# Designing a minibinder against a PadR family regulator

This site presents a binder with several kinds of chemistry at once: a helical surface made largely of glycine, alanine and proline, aromatic tyrosine and tryptophan rings, and long, positively charged side chains. The problem is to match both shape and charge across them. The target is a PadR family transcriptional regulator from Bacillales, and the binder has 70 residues. All structures and effects on binding described here come from a prediction model, not from experiments.

Target sequence: MKMKDNWTFQLKKGSFELAILFLLHSEPMYGYEITKRLKETEELSISGGAIYPILNRMYKKGFINFYWGESDKGPPKKYYYINELGLKTLRSRMDTYQKVYKALSSLGGDKIDS

Starting binder: HITDEEILAVVKKYPRDPGAFGDAFFDYVLEKLGDPYAIEDNEELTAAEAAYMDLGFEIHDRYAKENGLQ

Folding the sequences together gives this model.
Amino acid sequence: MKMKDNWTFQLKKGSFELAILFLLHSEPMYGYEITKRLKETEELSISGGAIYPILNRMYKKGFINFYWGESDKGPPKKYYYINELGLKTLRSRMDTYQKVYKALSSLGGDKIDS
Amino acid sequence: HITDEEILAVVKKYPRDPGAFGDAFFDYVLEKLGDPYAIEDNEELTAAEAAYMDLGFEIHDRYAKENGLQ
């Protein structure tokens, strides 16, 4: 049973939808590809299996859509892409994140160790 | 529930392409276990599906390595 008091873990869990929206803003990607891209950053790493239910949820919320695309090097894959609502959501969530960061900084500034 | 034999059957359809495997197998997992959003957000079902997907990728990687397909 995993401990639930890991601050960093809870912060990462809340960020996966935003991270996926950022990746899909750049270009369409399939689930396995998204997992590989997120694993390049320790803070955003996720198990390969966990990405699929998250993508399904984002699809059902209407942030992303998909098409079956032929790859140059293999069978067709499900390529997700961001839609208009997804882009609006990405912008709104980044704005909120920046506002929260500014508010926290205002309380103590950037000089925690100084 | 999903057996190892069922998982391996999908693995064998896409033995060289873990991306294609993942996409096909998740459709199968949703068909067998149900869509967590069909009634309301179901955290237990979501976790079970993630766990089956992780097991599927493990079996896929093992099969591909054992058969020289990576």
């Amino acid at each position: 049973m995993k401990m639930k008091d890991n601050w960093t873990f809870q912060l990462k869990k809340g960020s996966f939808e935003l991270a996926i929206l950022f990746l899909l803003h750049s270009e369409p990607m399939y689930g396995y590809e998204i997992t590989k891209r997120l694993k390049e950053t320790e803070e955003l790493s996720i198990s390969g299996g966990a990405i699929y239910p998250i993508l399904n949820r984002m699809y059902k919320k209407g942030f992303i859509n998909f098409y079956w695309g032929e790859s140059d090097k293999g069978p067709p894959k499900k390529y997700y892409y961001i839609n208009e609502l997804g882009l609006k959501t990405l912008r709104s969530r980044m704005d909120t994140y920046q506002k929260v960061y500014k508010a926290l900084s205002s309380l103590g500034g950037d000089k925690i160790d100084s | 529930h999903i057996t190892d034999e069922e998982i391996l059957a999908v693995v064998k359809k896409y033995p060289r392409d873990p991306g294609a495997f993942g996409d096909a197998f998740f459709d199968y997992v949703l068909e067998k276990l149900g869509d967590p959003y069909a009634i309301e957000d179901n955290e237990e079902l979501t976790a079970a599906e993630a766990a089956y997907m992780d097991l599927g990728f493990e079996i896929h990687d093992r099969y591909a390595k054992e058969n020289g397909l990576q």

Each variant makes one mutation in the incumbent, the best design so far, and is compared with it.

## The binder's loops

We begin with Y to V at position 14, a loop residue that rests against target P75. Set against the incumbent, the variant is indistinguishable in predicted binding, so the starting design stays. V14 still meets P75, and binder D23 gains contact with target K77. An aromatic ring seems unnecessary here.

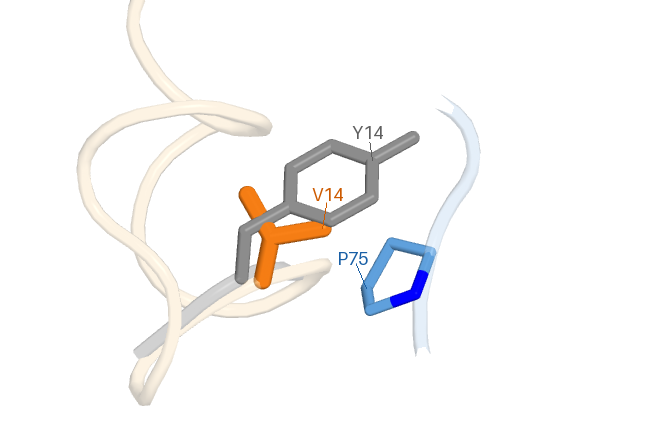
Y to V at position 14 beside target P75, with the old side chain gray, the new one orange and target residues blue. Here and below, any dashes link polar atoms that lie close in one sampled model; some don't hold up in repeat predictions, and the text doesn't count them.

Next comes Y to D at position 37, where the loop tyrosine lies against target R57 and K60. The model suggests that this variant may well bind more tightly, and it becomes the incumbent. D37 forms a salt bridge with R57, which also gains a hydrogen bond from binder T46. A carboxylate plausibly suits this basic patch better than a neutral ring.

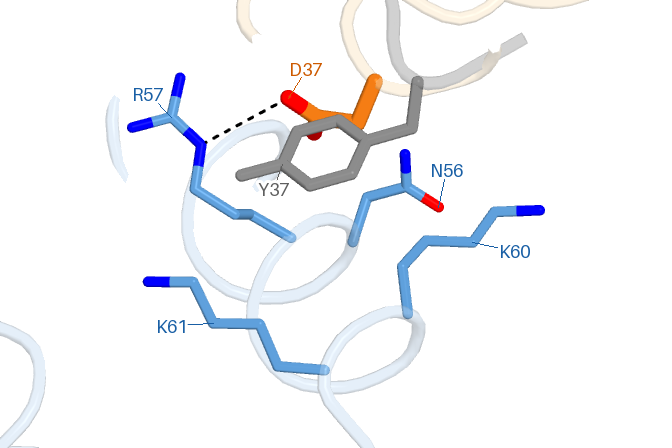
Y to D at position 37, with target N56, R57, K60 and K61.

Now take Y to M at position 14, again replacing the ring on target P75. The predicted change in binding is a decrease. M14 keeps no steady contact with the target. Since valine is tolerated, the difficulty may be that flexible methionine fails to settle on the proline.

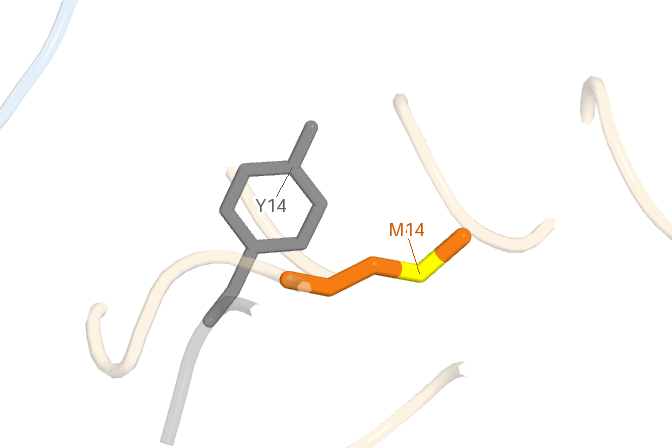
Y to M at position 14, with the old binder laid onto the new pose and no target residue close enough to draw.

## Helix 2

G to H at position 22 adds a ring where glycine only grazes target Y52. Built from the incumbent, this variant is the weaker binder in the model. H22 packs against target Y32 and Y52 and hydrogen-bonds to Y52, but binder F57 loses Y32. The new ring appears to disrupt packing worth more than it supplies.

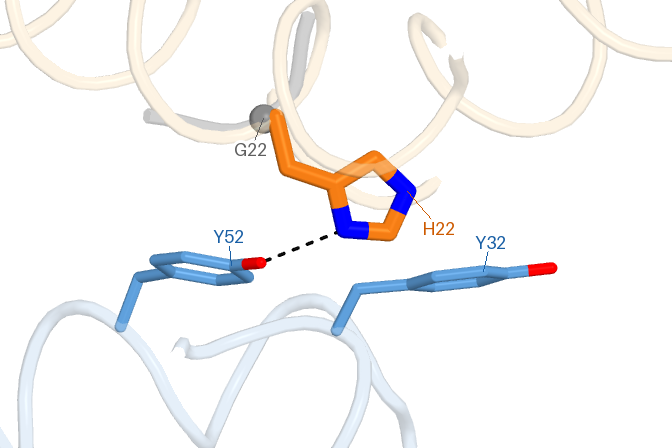
G to H at position 22, with target Y32 and Y52.

Consider A to Y at position 20, whose methyl group sits on target P75. Against the incumbent, predicted binding is far inferior. Y20 hydrogen-bonds to target S71 and lies along G74, P75 and K77, while binder D23 loses its packing on target W68 and K78. The bulk probably pushes helix 2 away from the target's strands.

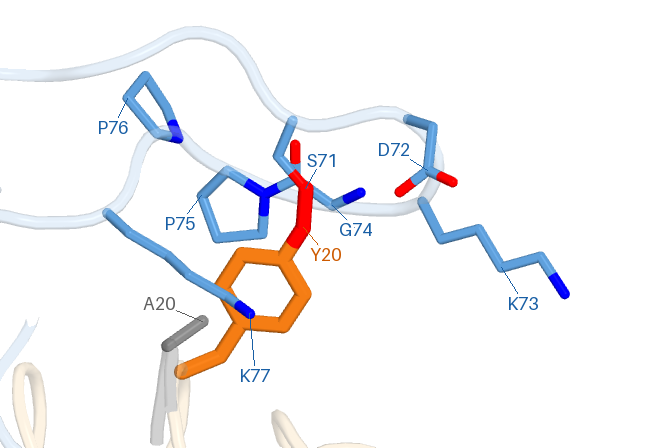
A to Y at position 20, with the target segment from S71 to K77.

## Helix 3 and the loop before it

I to D at position 39 changes a loop residue with no steady target contact. This variant is expected to bind more tightly and becomes the incumbent, now carrying D37 and D39. D39 makes no steady contact either, but its neighbors rearrange. Binder D35 and P36 gain backbone hydrogen bonds with target K60, and binder A38 packs against that lysine, while D37 and T46 release target R57. The benefit seems indirect, perhaps from a reshaped loop or from added negative charge near a basic surface.

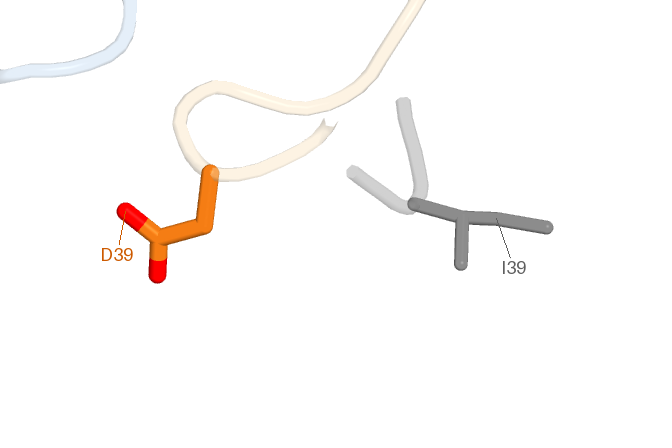
I to D at position 39, with the old binder laid onto the new pose and no target residue close enough to draw.

In helix 3, F to E at position 57 replaces a ring that covers target Y32, G48, G49 and Y52. Computed binding decreases. E57 only brushes Y32, G48 and G49. Glycines expose a flat stretch of backbone that a phenyl ring can lie on, whereas a carboxylate likely covers it poorly and prefers water.

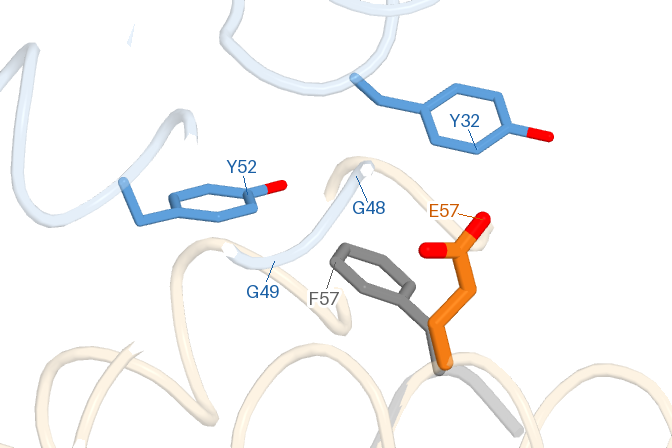
F to E at position 57, with target Y32, G48, G49 and Y52.

D to E at position 37 lengthens an acid that by now only skims target K60. The resulting binder is predicted to be neither stronger nor weaker, and D37 stays. E37 has no steady target contact. With the R57 salt bridge already gone, the length of this acid seems to matter little.

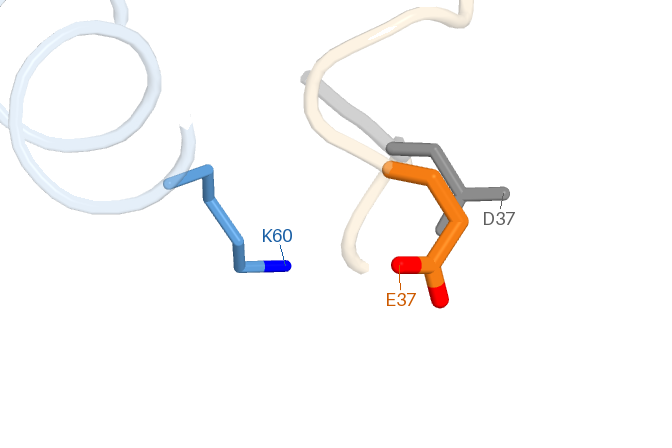
D to E at position 37, with target K60.

## Helix 2 beside the target's tyrosines and strands

G to M at position 19 puts a long side chain where glycine lightly touches target Y30, Y32, Y52 and K77. The variant proves far inferior to the incumbent in predicted binding. The model cannot place it on the target with confidence, so no new contacts can be read. Glycine's close surroundings suggest that methionine lacks room.

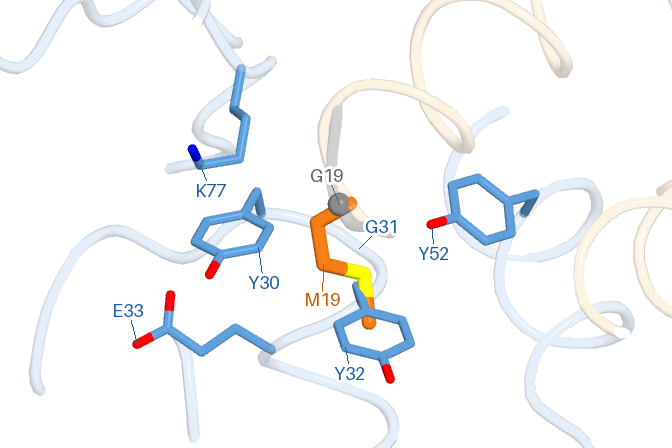
M in place of G at position 19, laid onto the earlier design's pose, with target Y30, Y32, Y52 and K77.

D to L at position 23 replaces an acid that packs against target W68 and K78 and hydrogen-bonds to the K78 backbone. This variant is expected to bind much less tightly, and it too yields no reliable arrangement of the complex. Leucine is similar in size but cannot accept a hydrogen bond, so it probably leaves the target's backbone without a partner.

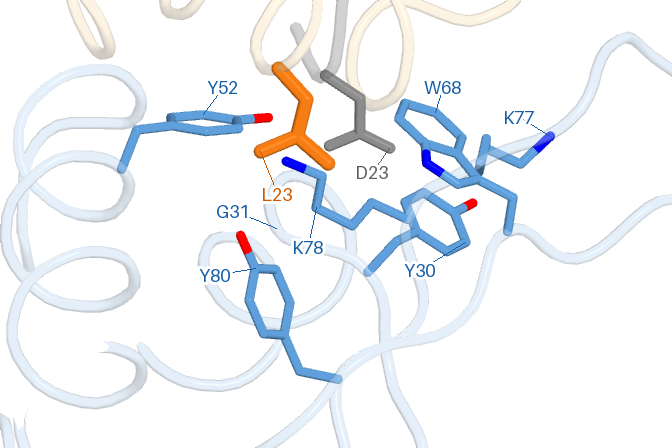
D to L at position 23, laid onto the earlier design's pose, with target W68, K77, K78 and Y80.

G to Y at position 19 sets an aromatic ring at the glycine near target Y30, Y32, Y52 and K77. The predicted change in binding is a large decrease. Y19 packs on Y30 and Y32, but binder P18 and F57 both lose Y32. As with H22, an added ring appears to displace that tyrosine's existing partners.

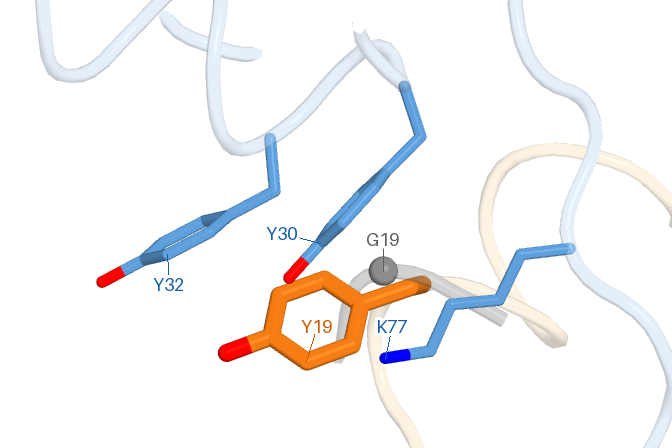
G to Y at position 19, with target Y30, Y32 and K77.

## The middle of helix 3

A to S at position 51 adds a hydroxyl to a residue with no steady hold on the target. Modelled binding is neither stronger nor weaker, and the incumbent stays. S51 also makes no steady contact, so the hydroxyl presumably finds no partner across the interface.

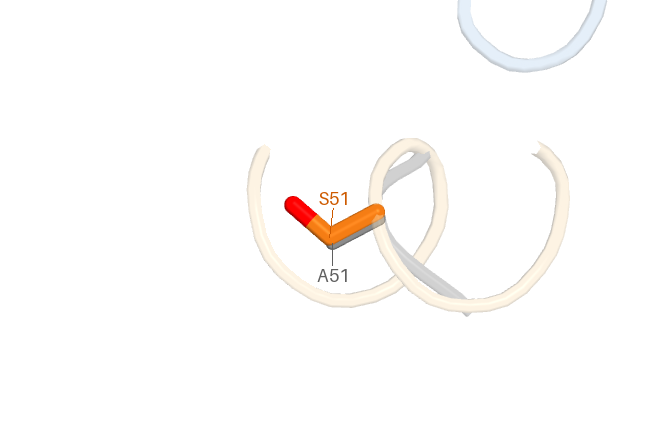
A to S at position 51, with no target residue close enough to draw.

E to Q at position 49 removes the charge from a side chain that just reaches target P53. In predicted binding, variant and incumbent are indistinguishable, so E49 is kept. Q49 touches P53 just as lightly, and binder L30 gains contact with target N56. This charge seems to contribute little.

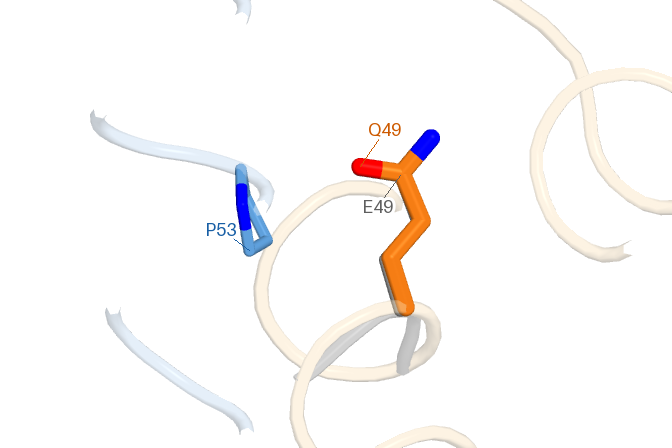
E to Q at position 49, with target P53.

## The start of helix 2

G to Q at position 19 brings a flexible polar side chain to the glycine bordering target Y30, Y32, Y52 and K77. On the model's evidence, it may well bind less tightly. Q19 packs on Y30, Y32 and K77, but binder D17 loses target P75, D23 loses target W68, and D27 loses its salt bridge to target K78. Aliphatic, aromatic and polar replacements all fare poorly, which points to size as the cause.

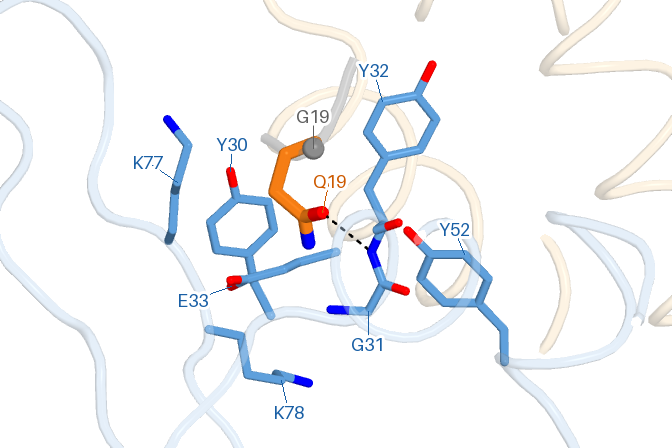
G to Q at position 19, with target Y30, Y32, Y52, K77 and K78.

A to E at position 20 exchanges the methyl on target P75 for an acid. Computed binding decreases. E20 hydrogen-bonds to target S71 and contacts G74, P75 and K77, while binder D17 comes off P75. Even with a lysine nearby, the longer side chain seems to disturb the fit against this loop.

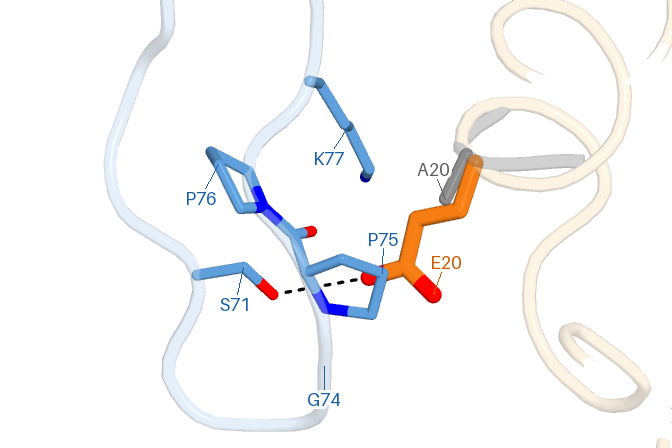
A to E at position 20, with target S71, G74, P75, P76 and K77.

P to D at position 18 replaces a ring that rests on target Y32. The variant is predicted to be the weaker binder. D18 makes a backbone hydrogen bond with target K77. Binder D17 leaves target P75 and its K77 salt bridge to pack on and hydrogen-bond with Y32, which binder F57 loses. Proline probably both covers the tyrosine and holds the start of the helix in position.

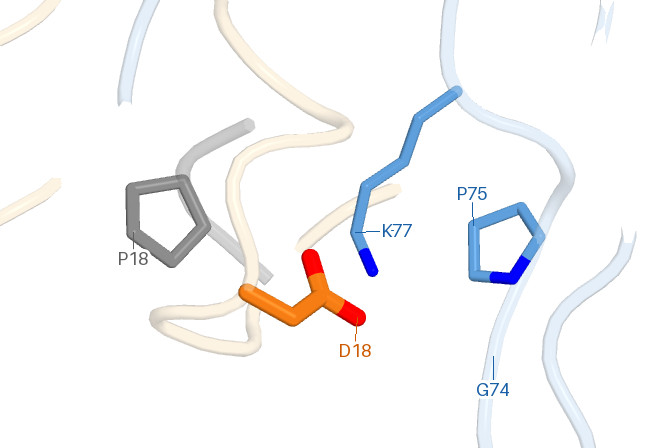
P to D at position 18, with the old binder laid onto the new pose, beside target G74, P75 and K77.

A to Y at position 20 returns, now in the incumbent containing D39, again replacing the methyl on target P75. Its predicted binding is inferior. Y20 packs only on target K77, binder D17 loses P75, and D23 again loses its packing on target W68 and K78. Together with the glutamate result, this suggests that position 20 has little spare room.

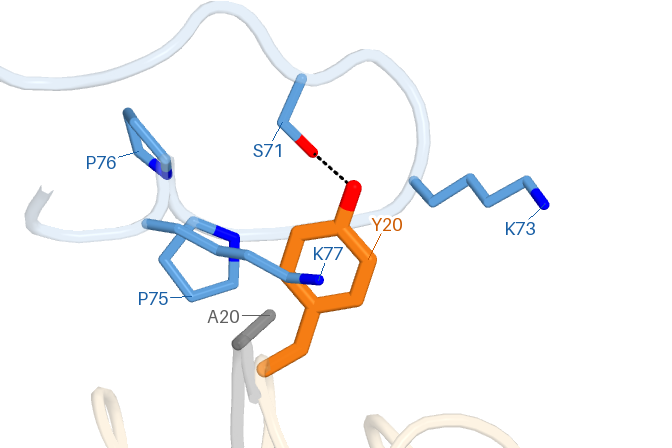
A to Y at position 20, with target S71, K73, P75, P76 and K77.

## The whole interface

The best design combines Y to D at position 37 with I to D at position 39. Its predicted binding is far better than that of the start, and its interface is modelled with confidence.

Final binder: HITDEEILAVVKKYPRDPGAFGDAFFDYVLEKLGDPDADEDNEELTAAEAAYMDLGFEIHDRYAKENGLQ

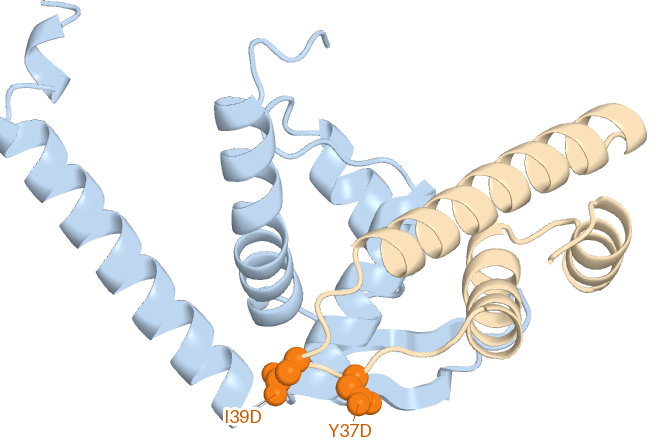
The final complex, with the target pale blue, the binder pale orange and the side chains changed from the start as orange spheres.

The predictions favor a close fit along helix 2: proline at binder position 18 against target Y32, glycine at 19 and 22, alanine at 20 against target P75, and aspartate at 23 bonding to the target's K78 backbone. In helix 3, they favor a ring at 57 over the target's glycines and tyrosines. Binder F26, M53 and D54, and the salt bridges from D17 and D27 to target K77 and K78, also carry the modelled interface, though no variant tests them.

Near the target's basic helix, the predictions favor an acidic binder loop, with aspartate or glutamate at 37 and aspartate at 39. Neither holds the target directly in the final model, where binder D35, P36 and A38 engage target K60, and binder E43 pairs with target K13. Positions 49 and 51 tolerate conservative changes, and position 14 accepts valine but not methionine.

The predictions weigh against bulk at 19, 20 and 22, a hydrophobic residue at 23, and an acid at 18 or 57. In these tight spaces, a larger side chain's new contacts tend to come at the expense of those its neighbors already make.